Side-chain replacements in a minibinder against an ASCH domain-containing protein

The surface this minibinder covers on its target, an ASCH domain-containing protein from Acidobacteriota, includes the edge of a strand, the adjoining loops and parts of several helices. It mixes aromatic side chains with charged ones.

Target sequence: MEKADLIQNFWDEFCKNNPEINSDEPYQVWFFHHNRESAKKLVELVLQGKKKATASLAEANESDFGDGGIVGGYSVVTDFDGNPQCVIQTTEIRQLPFIEVDAQFAFDEGEGDQTLEDWRRGHRKFFTECCRKSSVEFDESRLINCKRFKLLFPKL

Starting binder sequence: MIEMYLSKETLSKFEDLTEEELDEFGEKLFDVLMKNRGKKLSSDELNEIQQKTMFEVIAKRKQ

The two are predicted to dock like this:
């Protein structure tokens, strides 16, 4: 069965259990990060109820269709192979300079030891590499998209 | 972190890739997206990037 069909079937199952949601609602499909180990690790944190937020450099490449980049937007998050894992809904989006991301957001992102110090160390390293690939310099004034989300399916 | 958005066309081709080819696709797509950071891409443009990237992976590994 094609992954697109598995994902559609997963969305339909979610809607069957949530009839107030229109089955024609647009949704995005994506996986975390860009490698197999990270995609698996991070979606597992969502399924455990530990990861409720995600941070990315602002001005990400965004689609204007089914975009979970708006508050209220839906996403089907997959593993690296495109197997559907969960449905989430974006509940908050804020753009903040890196230096202004606070301890509560770091905790809600659910990664590492969930401290602000560890969050800054890991994210500075990753965003520096992203900026290097973009031929720009990272500095702590760079805007970060700070998104919070709620796990809708499966229920914990 | 990055959310690696996938088009329906890309997803329909995932079973045709080996595990190694999919790993390469993820890394190459990340590189292309970072080089295009700051551009507002339509869903059609994003799909075109994904299809080009997938073609490069398949062409490289098919013999």
């Amino acid at each position: 069965m094609e992954k697109a069909d598995l994902i559609q079937n997963f969305w339909d199952e979610f809607c069957k259990n949530n009839p107030e949601i229109n089955s024609d609602e647009p949704y995005q499909v994506w996986f975390f990060h860009h490698n197999r180990e990270s995609a698996k690790k991070l979606v597992e944190l969502v399924l455990q109820g530990k990861k409720k937020a995600t941070a990315s450099l602002a001005e990400a490449n965004e689609s204007d269709f089914g975009d979970g980049g708006i508050v209220g937007g839906y996403s089907v998050v997959t593993d690296f192979d495109g197997n559907p894992q969960c449905v989430i809904q974006t509940t908050e989006i804020r753009q903040l300079p890196f230096i202004e991301v606070d301890a509560q957001f770091a905790f809600d992102e659910g990664e590492g030891d969930q401290t602000l110090e560890d969050w800054r160390r890991g994210h500075r390293k990753f965003f520096t590499e992203c900026c290097r690939k973009s031929s720009v310099e990272f500095d702590e004034s760079r805007l970060i998209n700070c998104k919070r989300f709620k796990l809708l399916f499966p229920k914990l | 972190m990055i959310e690696m958005y996938l088009s329906k066309e890309t997803l329909s081709k995932f079973e045709d890739l080996t595990e190694e080819e999919l790993d390469e696709f993820g890394e190459k797509l990340f590189d292309v997206l970072m080089k295009n950071r700051g551009k507002k891409l339509s869903s059609d443009e994003l799909n075109e990037i994904q299809q080009k990237t997938m073609f490069e992976v398949i062409a490289k590994r098919k013999q």

Every structure and binding outcome here comes from computation, and none from experiment.

The 63-residue binder has a short strand followed by three helices. Its opening segment pairs backbone to backbone with target V29, F31 and H33. Its first helix lies against the target's N-terminus, and its second runs past target F80, R36, H34 and K133. Each candidate is made from the reference, meaning the best design so far, and is compared with it. Replacements always refer to the binder.

What happens when the starting design takes E3R, M4W and R37P?

Prediction: Binding is greatly reduced. On the binder's strand, R3 gives up the salt bridge to target K147, while W4 still touches target F31 and H34 but loses its backbone hydrogen bond to F31. In a binder loop, P37 forfeits both the salt bridge to target E59 and the hydrogen bond to target A58. Disturbed strand pairing is a plausible cause, though the three effects cannot be separated.

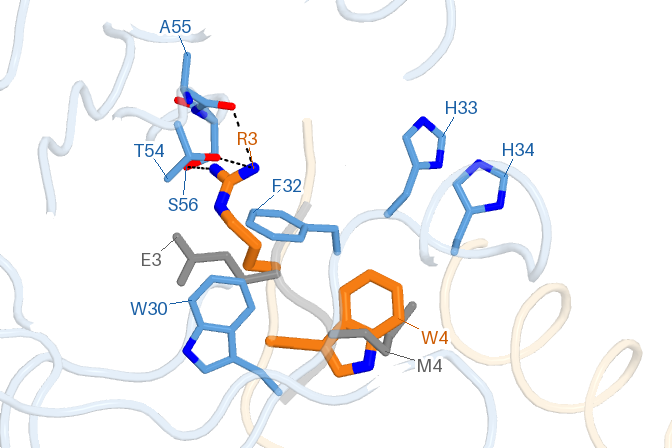
E3R and M4W near target W30, H33 and H34, with old side chains in gray, new ones in orange and target residues in blue. Each close-up shows one of several predicted models, with close polar atoms joined by dashes; the description keeps to bonds found in a majority of the models.

How do L11F, E15R and L22V fare together?

Prediction: A large loss. In the first helix, F11 keeps target I7 and V29 and reaches G82, but lets go of K3 and A4. R15 only grazes target E2. In the second helix, the shorter V22 holds target F80 but no longer reaches D81. A ring may fit poorly where leucine sat, and valine may leave a gap.

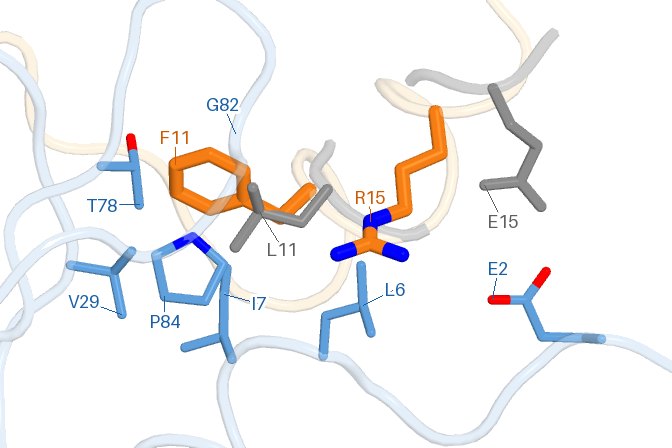
L11F and E15R beside target E2, I7, V29 and G82.

What follows from E3W, F14M and D23N?

Prediction: This is a poorer binder. W3 lies against target W30 and S56 without the K147 salt bridge. M14, in the first helix, retains target D81 but loses G82. Uncharged N23, in the second, cannot form aspartate's salt bridge with target R36. The loss could come from either missing charge or from the missing ring.

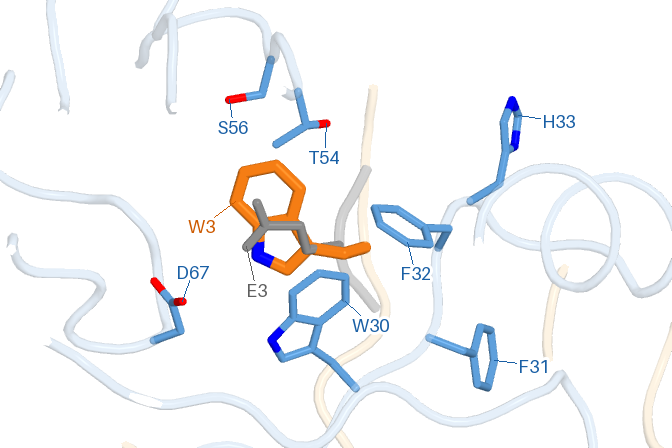
E3W beside target W30, T54 and S56.

What is the effect of I2Y with E15D?

Prediction: Binding is improved. Y2, just before the strand, preserves the backbone bond to target H33, adds contact with target F126 and N61, and hydrogen-bonds to N61. Its ring and hydroxyl seem suited to this partly aromatic, partly polar spot. Position 15 shifts from target E2, a like charge, to a salt bridge with target K3. Either could help, and both are carried into the new reference.

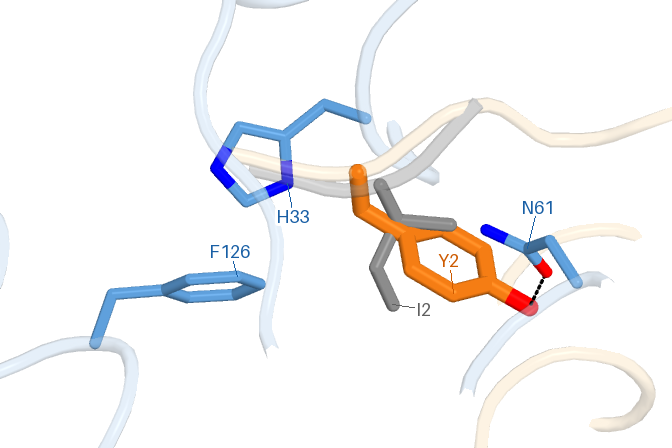
I2Y among target H33, N61 and F126.

How does the complex respond to Y5V, L6A and F30Y?

Prediction: It is strongly destabilized, and no reliable bound arrangement emerges. In the reference, binder Y5 rests on target Q28 and W30, L6 covers target F31, and F30 sits among target H34, F126, C130 and K133. Trimming two side chains and adding a hydroxyl to the third may disturb both patches, but there are no dependable new contacts to confirm it.

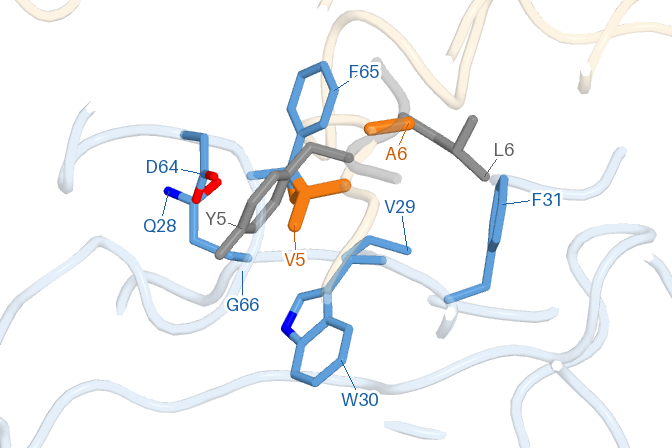
Y5V and L6A near target Q28, V29, W30 and F31.

What do E3N, K40R and S43K do?

Prediction: Binding is essentially unchanged, so the reference stays. N3 remains against target W30 without the K147 salt bridge, suggesting that this charge pair is dispensable. R40, in a loop, is as marginal to target E62 as lysine is, and K43, in the third helix, takes over serine's contact with target F65.

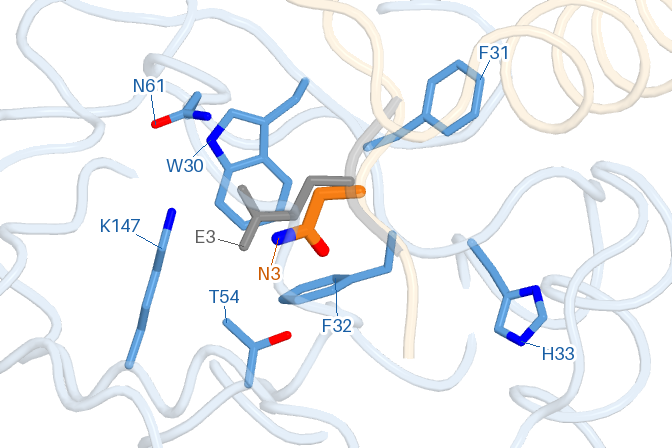
E3N near target W30, T54 and K147.

Where do M4V, F30Y and L46F leave the design?

Prediction: It is a much poorer binder. V4 keeps its backbone bond to target F31, trading H34 for H33, and F46 touches target F65 as leucine does. The sharpest change is in the second helix, where Y30 touches target H33 and H34 but loses F126, C130 and K133. The hydroxyl may be hard to accommodate against that target helix.

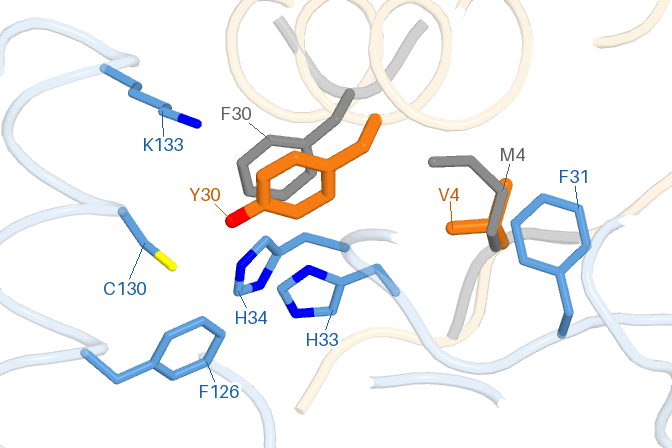
F30Y and M4V with target F31, H33, H34, F126, C130 and K133.

What comes of pairing E3S with F30V?

Prediction: Binding is greatly reduced. S3 keeps target W30 and drops the K147 salt bridge, much as the tolerated N3 does. V30 has no lasting contact with the target, and neighbouring binder D31 loses its salt bridge to target K133. Removal of the ring at position 30 is therefore the likelier cause.

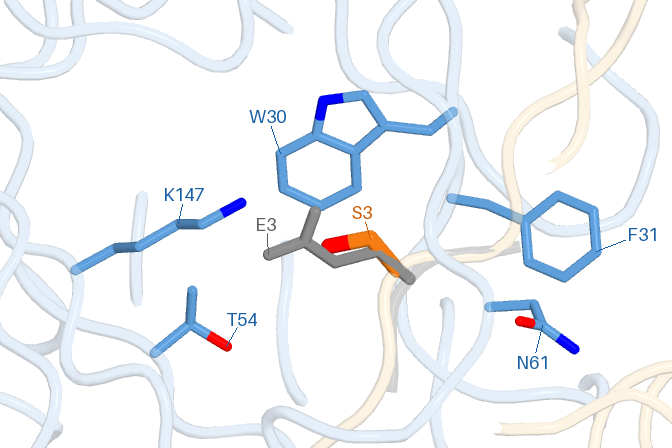
E3S near target W30, T54 and K147.

What results from D15L and K35W?

Prediction: No appreciable change, and neither is kept. L15 still leans on target K3 but cannot form a salt bridge, while W35, in the second helix, only brushes target K133 and S135. The charge at position 15 appears optional, which hints that Y2 supplies more of the earlier gain.

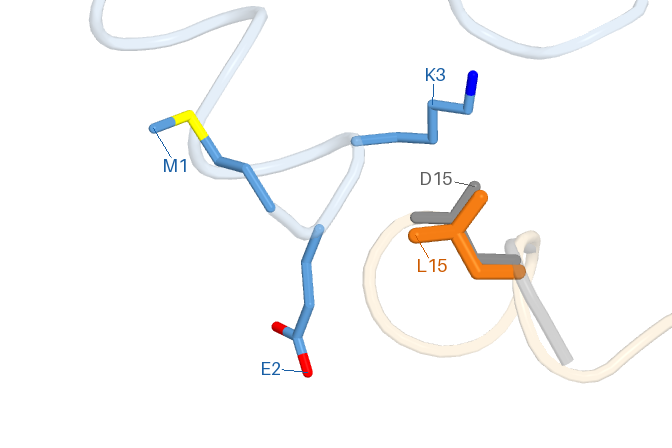
D15L beside target M1, E2 and K3.

How does L11M perform alongside L22V?

Prediction: The complex is strongly destabilized. M11 retains target A4, I7 and V29 but loses K3, and V22 again falls short of target D81. Both candidates containing V22 fare badly, so leucine's reach may matter here. Both also replace L11, however, which leaves the cause unresolved.

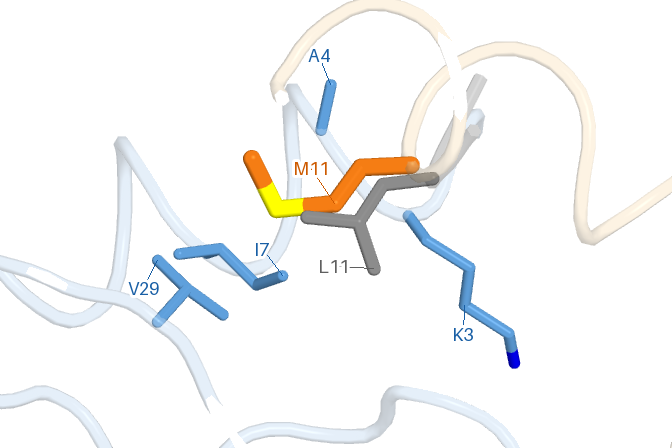
L11M with target K3, A4, I7 and V29.

What happens with Y2W, E3R and F14H?

Prediction: A large loss. W2 keeps target H33 and F126 but loses N61. R3 forms a salt bridge with target D64, yet sits near the like charge of target K147. H14 gains target K3 and a hydrogen bond to the backbone of D81 but loses G82, and binder L22 slips off D81. The new polar contacts evidently do not make up for charge repulsion or a poorer fit.

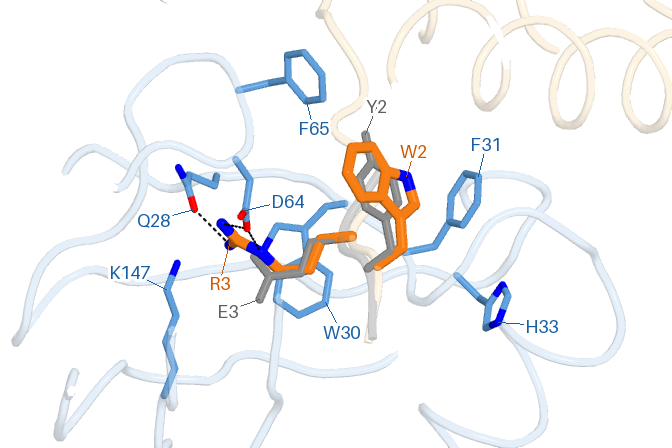
Y2W and E3R near target W30, H33, D64 and K147.

What is the outcome of E27I with F30W?

Prediction: This is a far poorer binder. In the second helix, I27 cannot make glutamate's hydrogen bond to target H34 and leaves the interface. W30 of the binder touches the same target residues as phenylalanine, while binder Y2 stops resting on target H33. The larger ring may crowd the site, although the contacts do not clearly explain so large a drop.

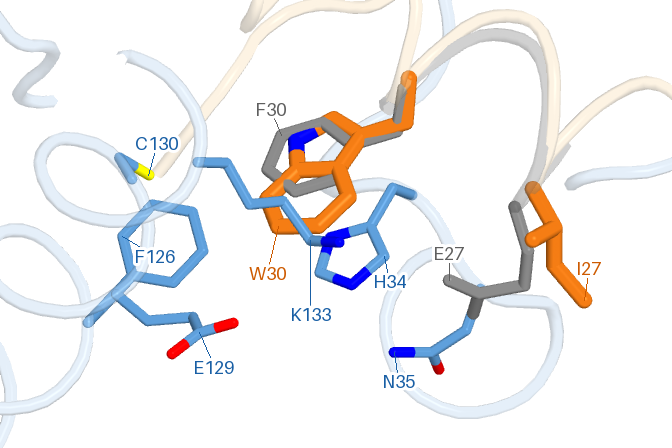
F30W and E27I near target H34, F126, C130 and K133.

How do R37Y and L46K affect the complex?

Prediction: Binding stays about level, and the reference is retained. Y37 gives up the target E59 salt bridge and A58 hydrogen bond, but escapes the like charge of target R142 and lies across L57, E59, A60, S134 and V136. K46 leaves target F65 for E62 and S63, bonding to the E62 backbone. Nonpolar contact may be able to stand in for charge at position 37.

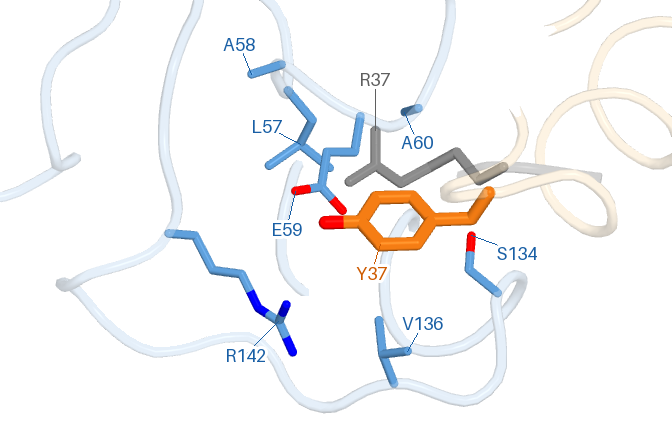
R37Y with target L57, E59, A60, S134 and V136.

What follows from Y2I and M34L?

Prediction: Binding is reduced. I2 keeps its hold on target H33 but loses N61 and F126. L34, in the second helix, preserves methionine's contacts with target C130, K133 and S134, although binder F30 loses K133. This supports a contribution from tyrosine at position 2, without excluding a cost from L34.

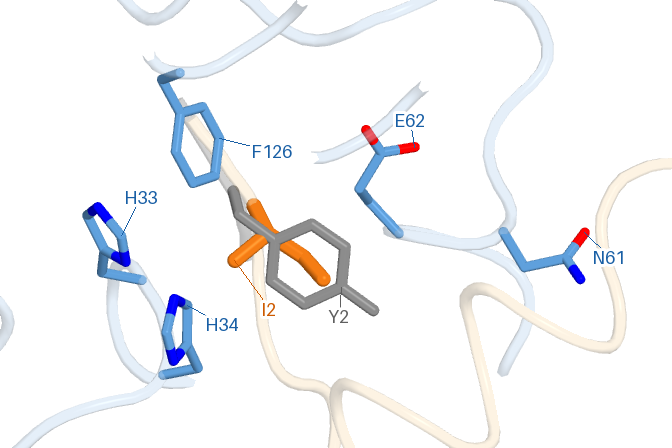
Y2I near target H33, N61 and F126.

What do D23E and F30G do together?

Prediction: They strongly destabilize the complex. E23 preserves the salt bridge to target R36 and adds contact with target F80. G30 has no side chain to fill the space among target H34, F126, C130 and K133, and binder E27 and M34 lose contacts nearby. The vacated site, perhaps with a loosened helix, is the probable explanation.

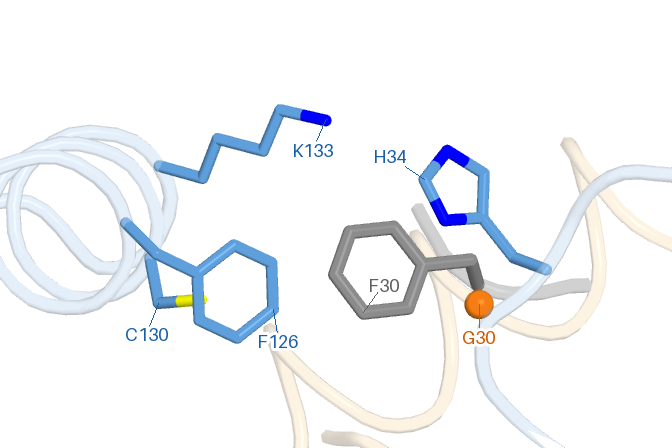
F30G beside target H34, F126, C130 and K133.

How does the design fare with Y5L and F30L?

Prediction: It is a poorer binder. L5 maintains tyrosine's contacts with target Q28 and W30. L30 holds target H34 and K133 but misses F126 and C130. Leucine appears to fill only part of the space that phenylalanine occupies, so hydrophobic character alone may not suffice.

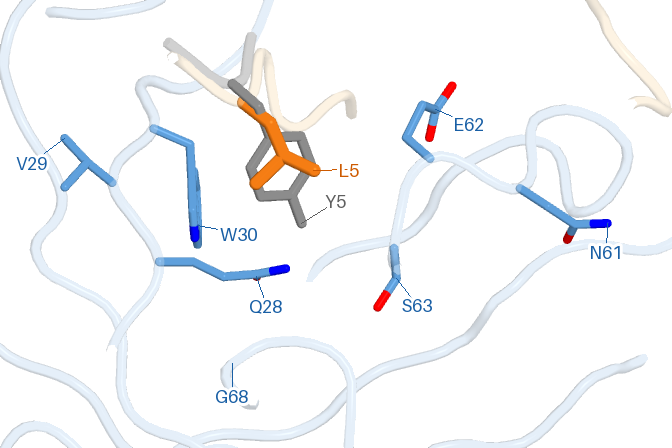
Y5L near target Q28, V29 and W30.

What is the effect of K8W, R37M and M54F?

Prediction: A gain. In the first helix, K8 scarcely reaches the target, whereas W8 spreads over target A4, I7, Y27 and V29, a nonpolar patch suited to a broad ring. M37 gives up arginine's polar bonds and its proximity to target R142, keeping L57, E59 and S134 while adding A60, C130 and C131. Position 54, in the third helix, makes no lasting target contact either way. W8 and M37 are the likely contributors, though neither is tested alone. All three enter the reference.

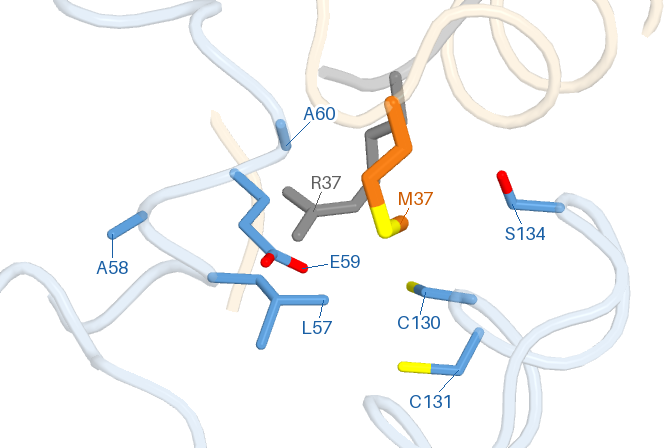
R37M among target L57, E59, A60, C130, C131 and S134.

What comes of L6I with D23K?

Prediction: Binding is about the same, and neither is adopted. I6 preserves the backbone bond to target V29 and the contact with target F31. K23 loses the salt bridge to target R36 and only skims F80. That bridge thus seems expendable here, which casts doubt on it as the cause of the earlier loss involving D23N.

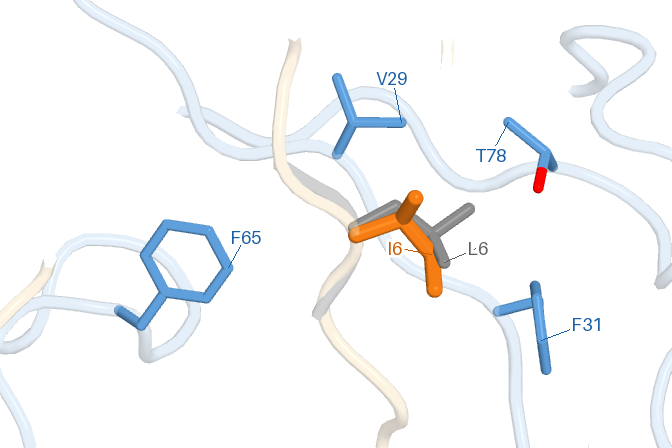
L6I with target V29, F31, F65 and T78.

How do Y5S, F14I and F30L change the picture?

Prediction: Binding is greatly reduced. In this reference Y5 lies against target F65, and S5 does too. I14 keeps target K3 but loses D81 and G82, while L30 touches only target H34. Losing the rings at positions 14 and 30 plausibly weakens two separate patches at once.

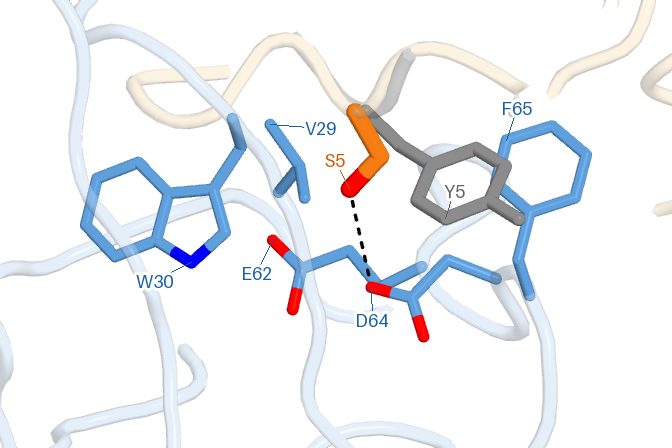
Y5S near target W30, D64 and F65.

The best design overall carries I2Y, K8W, E15D, R37M and M54F. It is a better predicted binder than the starting design, and its interface is modelled with confidence.

Final binder sequence: MYEMYLSWETLSKFDDLTEEELDEFGEKLFDVLMKNMGKKLSSDELNEIQQKTFFEVIAKRKQ

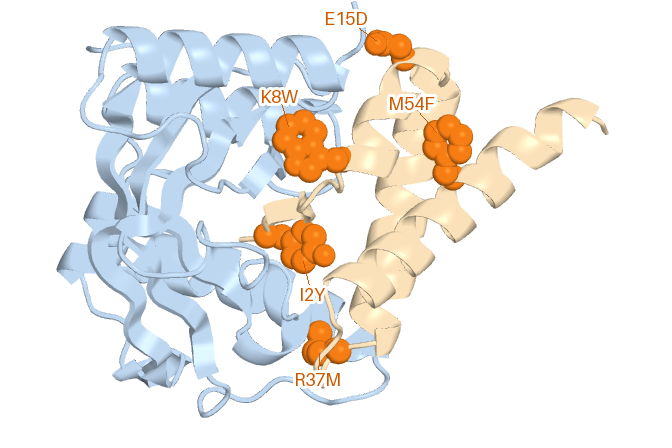
The whole final complex, with the target in pale blue, the binder in pale orange and side chains that differ from the start as orange spheres.

The predictions favor a binder that pairs its backbone with target V29, F31 and H33 and surrounds that pairing with well-fitted nonpolar side chains. The most consistent preference is for phenylalanine at binder position 30, against target H34, F126, C130 and K133. Every candidate with a smaller, larger or hydroxyl-bearing residue there loses predicted binding, although each has other replacements too.

Also favored are tyrosine at binder position 2 against target H33 and F126, tryptophan at 8 over target I7, Y27 and V29, and methionine at 37 between target L57 and C131. The models support keeping binder M4 and a leucine or isoleucine at 6 on target F31, L11 on target I7 and V29, F14 on target D81 and G82, and L22 on target F80 and D81. These preferences, too, rest on combined replacements.

Individual salt bridges from binder positions 3, 15, 23 and 37 appear negotiable. The predictions weigh against placing a positive charge near target K147, disrupting the strand pairing, and shrinking or overfilling the side chains that already fit the nonpolar patches.